A nanobody against a GAF domain-containing protein

The target was a GAF domain-containing protein from Piscinibacter gummiphilus. The site lay mostly on strands and loops, where aromatic and aliphatic side chains sat among several acidic ones.

Target sequence: MPTAQDLRSAVATGLTLAGQAPRVASTCAASSHGDVDDSLAAFNTFSTLLATEGIRAALYSVLRKSDYRFIGIFRFRNGKATSTVHVDRMDLNDLQAATVDEAATYCTLVRDGKAPFVTADATLDPRTALHEARDVVRAYAGIPIVARDGEFIGTLCHYDLEPRSPEQLDLSLLLRVATALGQSGQVPPYPGAGSCTG

Starting nanobody: EVQLVESGGGLVQAGGSLRLSCAASGRTYRIVYTGWFRQAPGKERTFVARINWSGASTYYADSVKGRFTISRDNAKNTVYLQMNSLKPEDTAIYYCAAAPLFNSTRYYKYWGQGTQVTVSS

The predicted pose of the binder on its target:
């Protein structure tokens, strides 16, 4: 199972955590080099906004680099998952801190696998064939957020209700963002006993 | 917010057909499921059918399978219930309901005011 150091090492080298032959090699050299430069520029923007405007603004800058609808963070407690940060491109004022059964999210695949989980279309992916979210959340990229000490904090979740091409997803950026979030101390804590005692 | 308005109810003879419509307005991009429920006089509200936002996934109560069809037109933000081979037992107020992302599968947050369907023998 990959550790926080494994995740950070994979980002630094551009390799995936699953050890897959990078599809980056199937893109042209200019695309490969341009992807790295664009990814670093986007990460610098994220870092600046995280320091000056806060986590929602920073994550929105990452969301804007894609055609996906959502980006956010889920944390887990006692069989529940809570969206502690939620950014919806179609409703930026929605600050929803929804709490759901953890099984209703793909984020459990990330937590339990201790590795990124990416699907371009959950309805075509055998790993999600029986998942209750498969006919709603079609495209999903989830990355573990891990603290400096190796503690699992939650998942960085980037997703859409429509299928999306996986080749246009900037996984390198998402890996850098998840690593920075884990080291930042700025990921909101899990709310009390499920957002409130109720 | 999301508002739902049902239409298309009325009086019909047994064996006949009706098409109900549920028009959604407001923040309709929040809706991931739309369903139909019905309540007969003196009885509890029961599930009839549901459809996901894309229209690719539908589910029906056993009592209506093969007779009712749920569909949607996203350009009009409207969900339809085509009811064929109607029986007197289908007489009820029919409600449209919608569920946002991250609700439990049994929890519909938004409700219409209902439309009466009466099936005479």
């Amino acid at each position: 199972m990959p550790t926080a150091q494994d995740l950070r090492s994979a980002v630094a080298t551009g390799l995936t955590l699953a050890g897959q032959a990078p599809r980056v090699a199937s893109t042209c050299a200019a695309s490969s080099h341009g992807d790295v430069d664009d990814s670093l520029a986007a990460f610098n923007t994220f870092s600046t906004l995280l320091a000056t405007e806060g986590i929602r603004a920073a994550l929105y800058s990452v969301l804007r680099k894609s055609d996906y609808r959502f980006i956010g963070i889920f944390r887990f407690r006692n069989g529940k998952a809570t969206s502690t940060v939620h950014v919806d491109r179609m409703d930026l004022n929605d600050l929803q801190a929804a709490t759901v059964d953890e099984a209703a999210t793909y984020c459990t695949l990330v937590r339990d696998g201790k590795a990124p989980f990416v699907t371009a279309d959950a309805t075509l992916d055998p790993r999600t064939a029986l998942h209750e979210a498969r006919d709603v959340v079609r495209a999903y990229a989830g990355i573990p957020i891990v603290a400096r000490d190796g503690e699992f904090i939650g998942t960085l979740c980037h997703y859409d209700l429509e299928p999306r091409s996986p080749e246009q997803l900037d996984l390198s950026l998402l890996l850098r963002v998840a690593t920075a979030l884990g080291q930042s101390g700025q990921v909101p804590p899990y709310p009390g006993a499920g957002s409130c005692t109720g | 917010e999301v508002q739902l308005v049902e239409s298309g109810g009325g009086l019909v003879q047994a064996g006949g057909s009706l098409r109900l419509s549920c028009a959604a307005s407001g923040r309709t991009y929040r809706i991931v499921y739309t369903g139909w429920f019905r309540q007969a006089p003196g009885k509890e509200r029961t599930f009839v059918a549901r459809i996901n936002w894309s229209g690719a996934s539908t589910y029906y109560a056993d009592s209506v399978k093969g007779r009712f069809t749920i569909s949607r037109d996203n350009a009009k933000n409207t969900v339809y219930l085509q009811m064929n081979s109607l029986k007197p037992e289908d007489t009820a107020i029919y409600y449209c309901a919608a569920a946002p992302l991250f609700n439990s599968t049994r929890y519909y947050k938004y409700w219409g005011q209902g439309t009466q369907v009466t099936v005479s023998s």

All structures and changes in binding described here were computed, and none was measured. Numbering runs sequentially along each chain, without an antibody scheme.

In the starting model, the nanobody's CDR1 paired Arg27 with target Asp91, and Arg30 with both Asp91 and Asp94. Binder Tyr33, Asn52 and Ser57 hydrogen-bonded to target Asp135. From CDR3, Leu101 rested on target Phe70, and Phe102 lay against target Phe74, Ala98, Val100 and Tyr159. Each mutant was made from the best design at that point, the parent sequence, and compared with it.

For R30K+A56G+S57N+F102W, the predicted outcome was a gain of affinity. Binder Trp102 kept target Phe74, Val100 and Tyr159, reached Ala104, Thr105, Tyr106, Ala133, Val137 and Tyr140, and hydrogen-bonded to Tyr159, which binder Leu101 now touched too. Elsewhere on the binder, Lys30 kept only the salt bridge to target Asp94, Asn57 lost the serine's hydrogen bond, and position 56 still made no lasting contact. The larger indole probably filled the hydrophobic pocket better, though no swap was isolated. All four were carried forward.

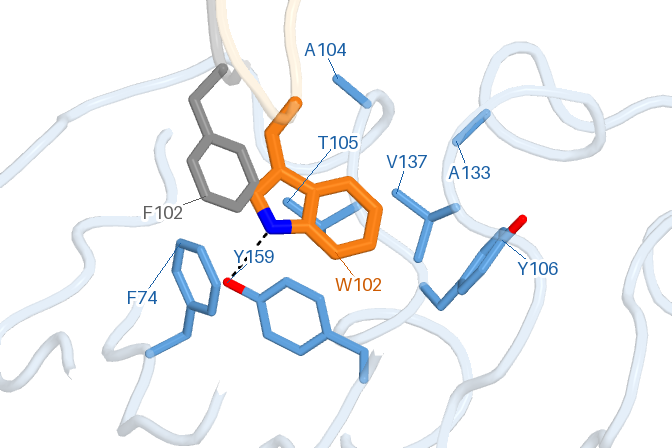
F102W among target Phe74, Ala104, Val137 and Tyr159, with the old side chain gray, the new one orange and target residues blue. The close-ups each come from a single predicted structure, whose polar contacts are dashed; some don't hold up in repeat predictions, and the text doesn't count them.

With Y33D+S54Y+G55K+W102Y, predicted binding went down sharply, and the mutant could not be placed reliably on the target. In the parent sequence, Tyr33 had covered target Val136, Ser54 had touched target Leu161 and hydrogen-bonded to Glu162, and Gly55 had grazed that glutamate. A carboxylate against valine or a smaller ring at binder position 102 could each have been costly.

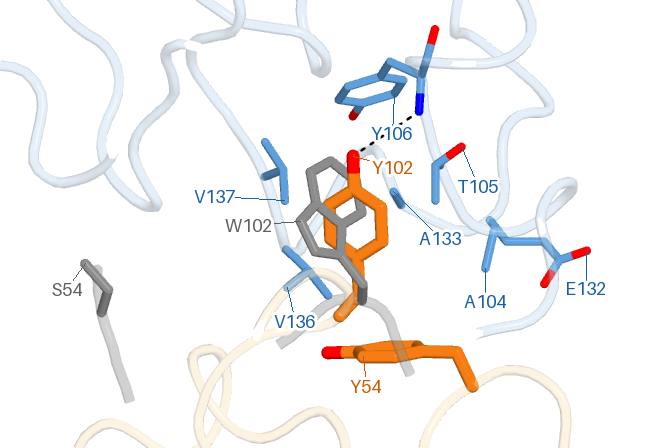
W102Y and S54Y, with target Ala104, Tyr106, Glu132 and Val136.

Set against the parent sequence, Y29Q+P100S was superior in modelled binding. In CDR1, Tyr29 had leaned on target Asp91 and hydrogen-bonded to it. Gln29 lay against both Met90 and Asp91 of the target and bonded through its backbone to Arg69, while binder Arg27 gained packing against target Asp94. Position 100 in CDR3 had no steady contact as proline or serine, so any effect there was presumably on loop shape. Both swaps were kept.

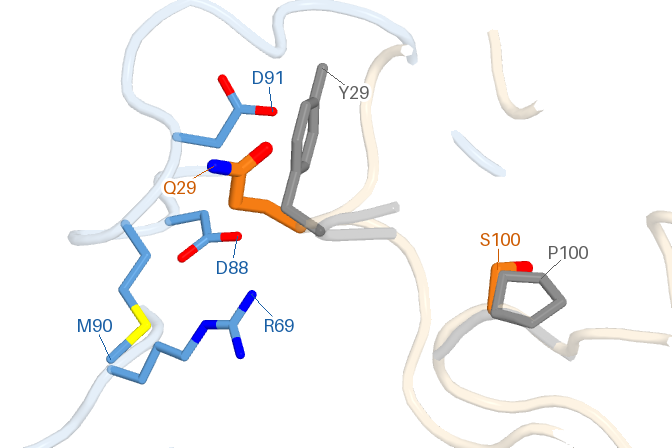
Y29Q and P100S, with target Arg69, Asp88, Met90 and Asp91.

The prediction for R27Y+Y59N+T105N was a large loss of affinity, with no dependable model of the complex. Binder Arg27 had formed a salt bridge with target Asp91, which tyrosine cannot make, and Tyr59 in CDR2 had packed and hydrogen-bonded against target Asp135, which the shorter asparagine might not reach. Binder Thr105 had only brushed target Glu132, making it a less obvious suspect.

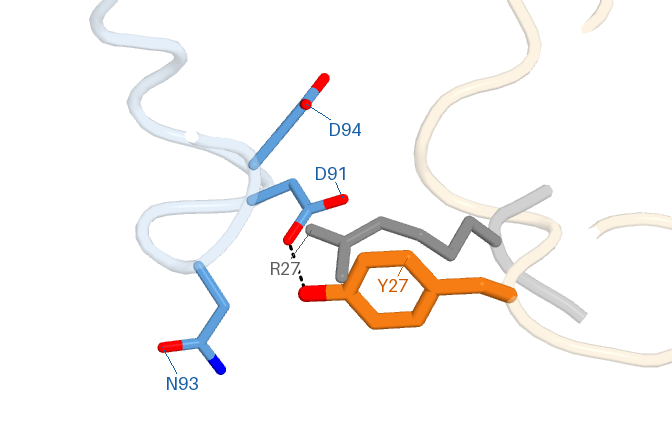
R27Y, with target Asp91, Asn93 and Asp94.

With S104E, computed binding went down. Ser104 in CDR3 had hydrogen-bonded to target Glu132, whereas the glutamate lay against target Asp101. Binder Arg27 and Lys30 also let go of target Asp94, and Trp102 lost target Ala133. The likely cost was giving up the Glu132 bond with nothing to replace it, perhaps compounded by bringing two acids together.

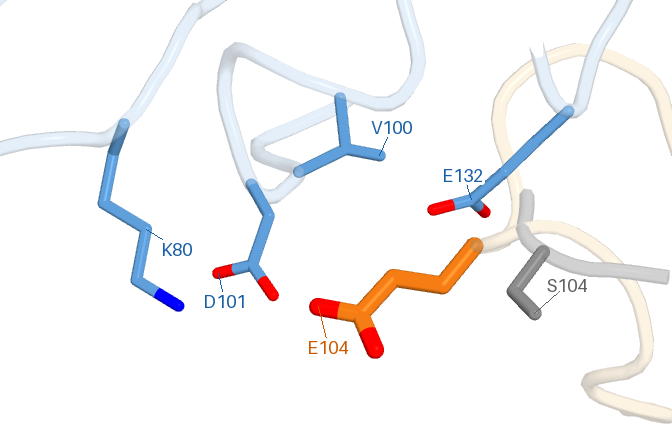
S104E, with target Lys80, Val100, Asp101 and Glu132.

Compared with the parent sequence, Q29R was inferior in predicted binding. The arginine still touched target Asp91 and found a hydrogen bond to the Met90 backbone, but it lacked glutamine's backbone bond to target Arg69 and its packing against Met90. Binder Arg27 also lost target Asp94. Extra positive charge beside these aspartates produced no new salt bridge and may have unseated CDR1.

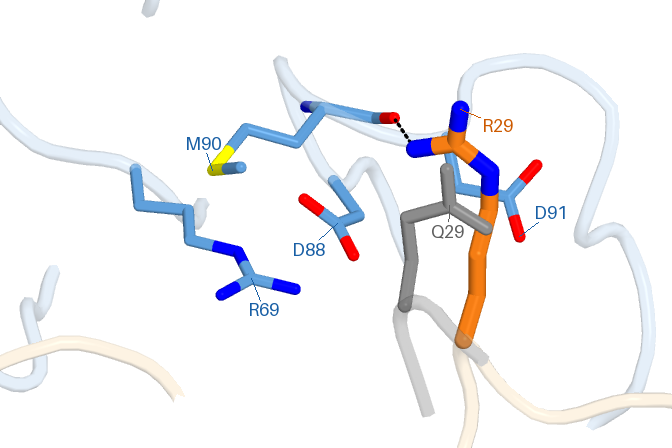
Q29R, with target Arg69, Asp88, Met90 and Asp91.

For Y33W+N52K+Y59E+T105V, the computed result was a steep loss of affinity, and no clear binding mode emerged. Binder Tyr33, Asn52 and Tyr59 had together held target Asp135 and Val136, while binder Thr105 was peripheral. Bulkier residues at 33 and 52 may have crowded that target loop, and Glu59 would have offered negative charge to an aspartate.

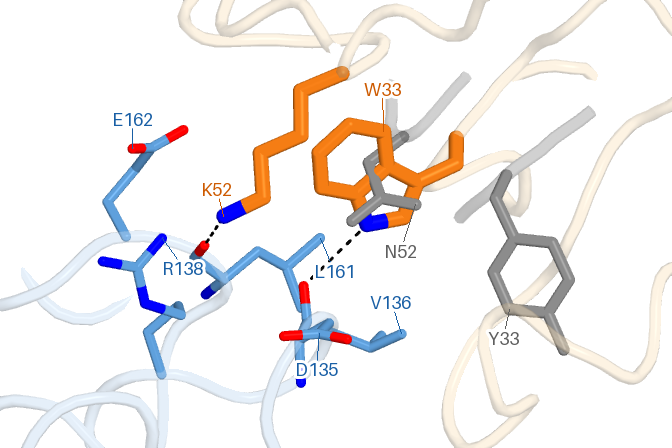
N52K and Y33W, with target Asp135, Val136, Arg138 and Leu161.

With R27S+R50G+L101F+N103Q, predicted binding fell a long way, leaving the nanobody's position uncertain. The swaps removed the arginines behind two salt bridges, binder Arg27 to target Asp91 and binder Arg50 to target Asp135. They also enlarged binder Leu101, which had fitted against target Phe70 and Tyr159, and lengthened binder Asn103, which had scarcely met target Val100. Lost charge pairing and crowding were both plausible causes.

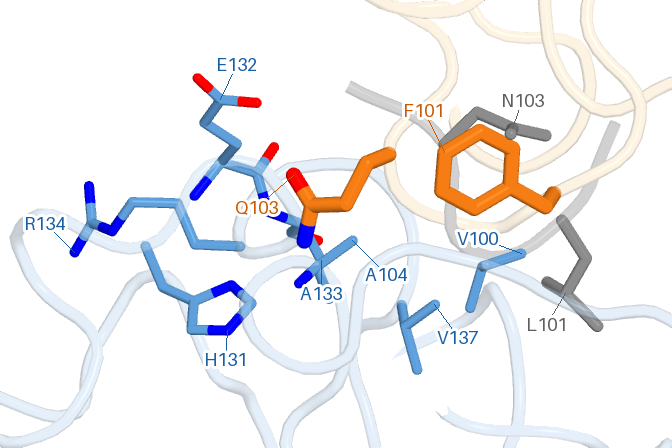
L101F and N103Q laid onto the earlier design's pose, with target Val100, Ala104, Glu132 and Val137.

Against the parent sequence, N52T+S54L+L101F was far inferior in modelled binding and gave no trustworthy complex. In CDR2, Asn52 had hydrogen-bonded to the backbone of target Asp135, and Ser54 to target Glu162, a bond that a leucine side chain cannot make. Phenylalanine at binder position 101 again accompanied a large loss, but again alongside other suspects.

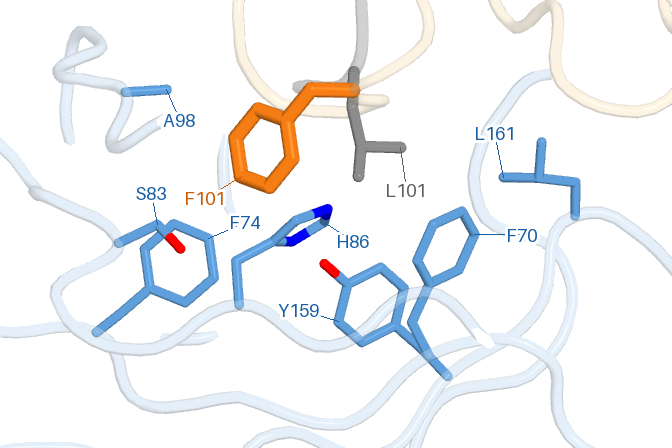
L101F, with target Phe70, Phe74, His86 and Tyr159.

The predicted outcome of S54G+G55S+N103K was a large loss of affinity, without a well-defined placement. Binder Ser54 and the backbone of Gly55 had both hydrogen-bonded to target Glu162. Glycine allows backbone angles that other residues resist, so moving it could have reshaped this CDR2 turn. The effect of lysine at binder position 103, previously just touching target Val100, could not be separated.

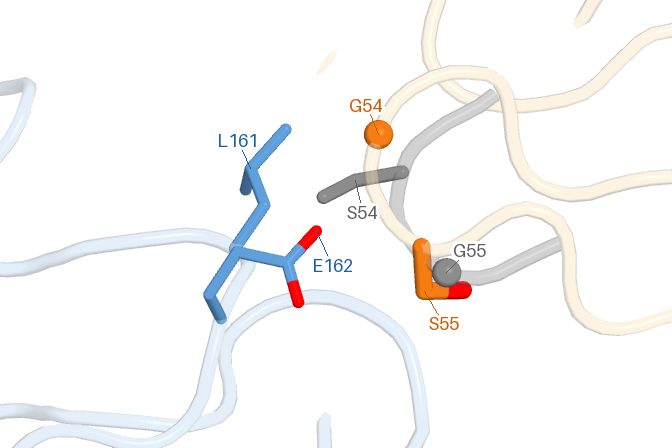
S54G and G55S, with target Leu161 and Glu162.

With W102F+T105E, expected binding dropped steeply, and the model did not settle on a convincing arrangement. Phenylalanine at binder position 102 lacked the indole's reach and its capacity to hydrogen-bond to target Tyr159. The starting design had been accommodated with phenylalanine, however, so the new acid at binder position 105, near target Glu132, may well have contributed.

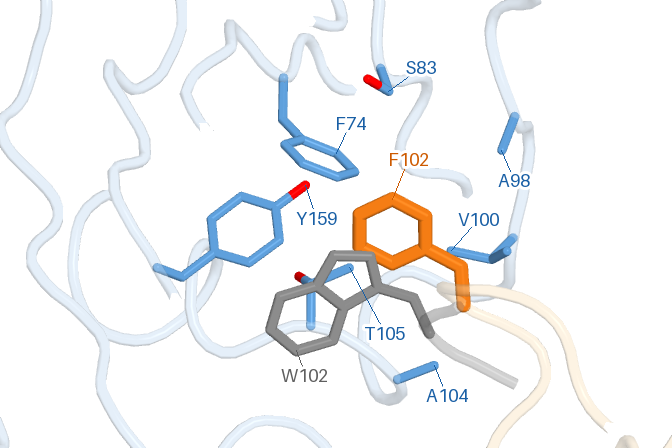
W102F, with target Phe74, Ala98, Val100 and Tyr159.

Beside the parent sequence, R27E+Q29T+N52R was far inferior in predicted binding, and its contacts could not be assigned. Binder Glu27 reversed the charge that had paired with target Asp91. Threonine put a branched side chain where binder Gln29 had met target Met90 and Asp91, and arginine at 52 may have been too long for the space beside target Asp135.

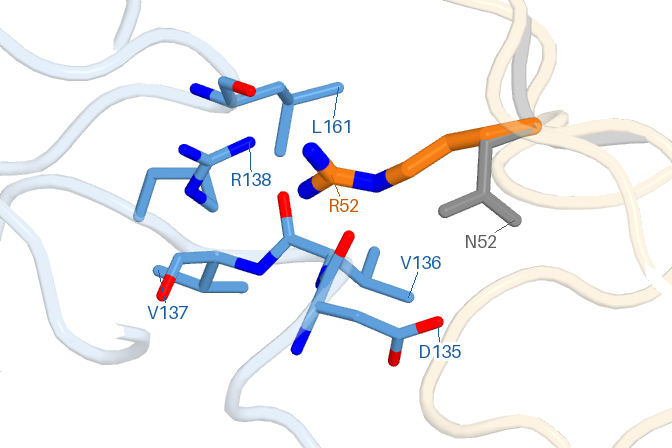
N52R laid onto the earlier design's pose, with target Asp135, Val136, Arg138 and Leu161.

For Q29P+S104P+T105L, the prediction was a severe loss of affinity, with no reliable bound structure. Proline restricts the backbone and has no amide hydrogen, which could have disrupted the main-chain bond from binder position 29 to target Arg69. At binder position 104 it removed the hydroxyl available to target Glu132, while Leu105 put a hydrophobic group near the same acid.

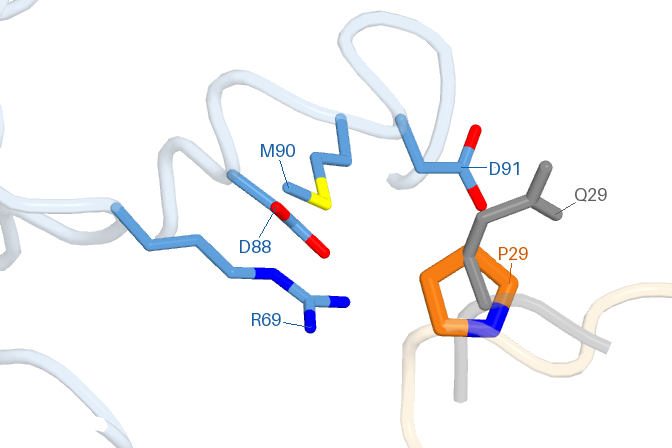
Q29P laid onto the earlier design's pose, with target Arg69, Met90 and Asp91.

With V32A+N103H+S104E, predicted binding went up. The nanobody shifted on the target, and binder His103 took over the hydrogen bond to target Glu132, leaving Glu104 only skimming target Val100 and Asp101. That handover may explain why S104E, unfavorable alone, was tolerated here. The smaller binder Ala32 largely withdrew from target Val136 and Leu161. Binder Arg27 exchanged target Asp91 and Asp94 for a hydrogen bond to the Met90 backbone, and Lys30 traded its salt bridge for packing against target Met90 and a backbone bond to Arg69. All three swaps joined the parent sequence.

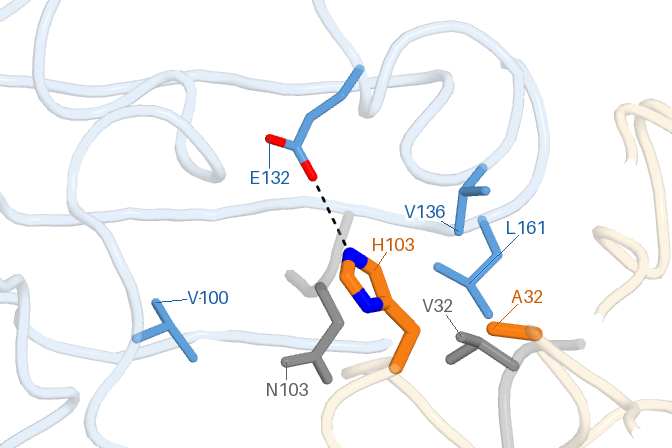
V32A and N103H, with target Val100, Glu132, Val136 and Leu161.

Set against this parent sequence, Y107N was far inferior in computed binding. Tyr107 in CDR3 had lain on target Ala98 and hydrogen-bonded to the Thr99 backbone, whereas asparagine hardly reached target Val100. Binder Lys109 also lost a salt bridge to target Asp91, although Trp102 gained contact with target Ala104. The ring probably braced this end of CDR3 in a way that a small amide could not.

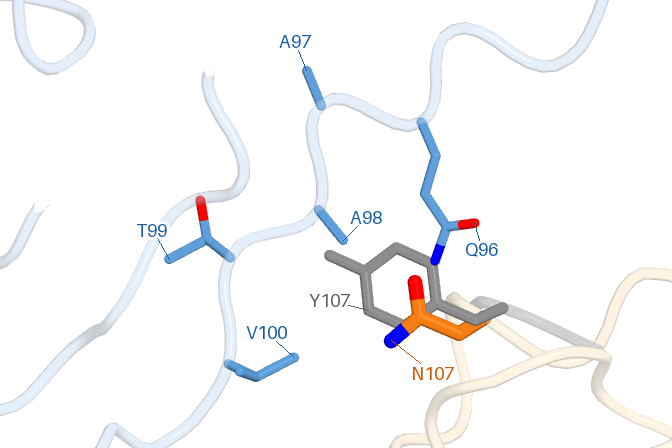
Y107N, with target Gln96, Ala98, Thr99 and Val100.

For N52P, the predicted outcome was a gain of affinity. Binder Pro52 kept the packing against target Asp135 and Val136, but hydrogen bonds to Asp135 from Asn52 and from binder Asn57 were lost. The contacts alone did not explain the gain, though proline may have stiffened CDR2 in a suitable shape. The swap was carried forward.

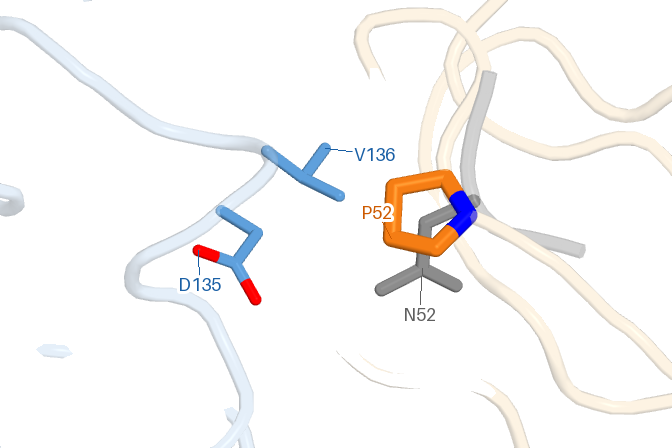
N52P, with target Asp135 and Val136.

With I31L+Y107F, modelled binding stayed about where it was. Either side chain at binder position 31 only grazed target Leu161. Binder Phe107 gave up target Gln96 and the bond to Thr99, but kept Ala98 and added Val100. Together with Y107N, this suggested that the ring mattered more than its hydroxyl. The parent sequence was retained.

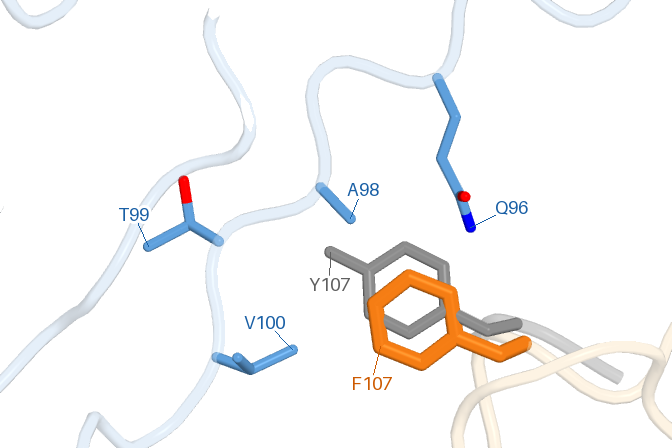
Y107F, with target Gln96, Ala98, Thr99 and Val100.

The best design overall carried Y29Q+R30K+V32A+N52P+A56G+S57N+P100S+F102W+N103H+S104E. Its predicted binding was far better than that of the starting nanobody, and its interface was modelled with confidence.

Final sequence: EVQLVESGGGLVQAGGSLRLSCAASGRTQKIAYTGWFRQAPGKERTFVARIPWSGGNTYYADSVKGRFTISRDNAKNTVYLQMNSLKPEDTAIYYCAAASLWHETRYYKYWGQGTQVTVSS

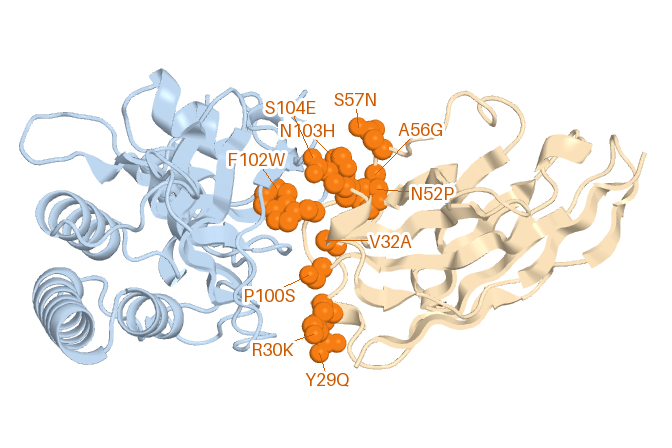
The final complex, with the target pale blue, the binder pale orange and side chains that differ from the start as orange spheres.

The predictions favored a hydrophobic anchor in CDR3, with Leu101 against target Phe70 and Tyr159, and Trp102 among target Phe74, Ala98, Val100, Ala104 and Thr105. Around it they favored an aromatic ring at binder position 107 over target Ala98, and a hydrogen-bond partner for target Glu132, finally His103. In CDR2 they preferred proline at 52 against target Asp135 and Val136, with small polar residues at 54 and 57 bonding to Asp135. CDR1 did best with Tyr33 on target Val136, and Arg27, Gln29 and Lys30 around target Met90. Binder Lys30 and Lys109 supplied the positive charges for target Asp91 and Asp94.

The changes to avoid, on the evidence of single swaps, were asparagine at binder position 107, arginine at 29, and glutamate at 104 without another partner for target Glu132. The predictions also disfavored mutants that shrank the binder's Trp102, enlarged Leu101, or replaced Arg27, Tyr33, Ser54, Tyr59 or Thr105, although those swaps always came in groups and their individual costs remained uncertain.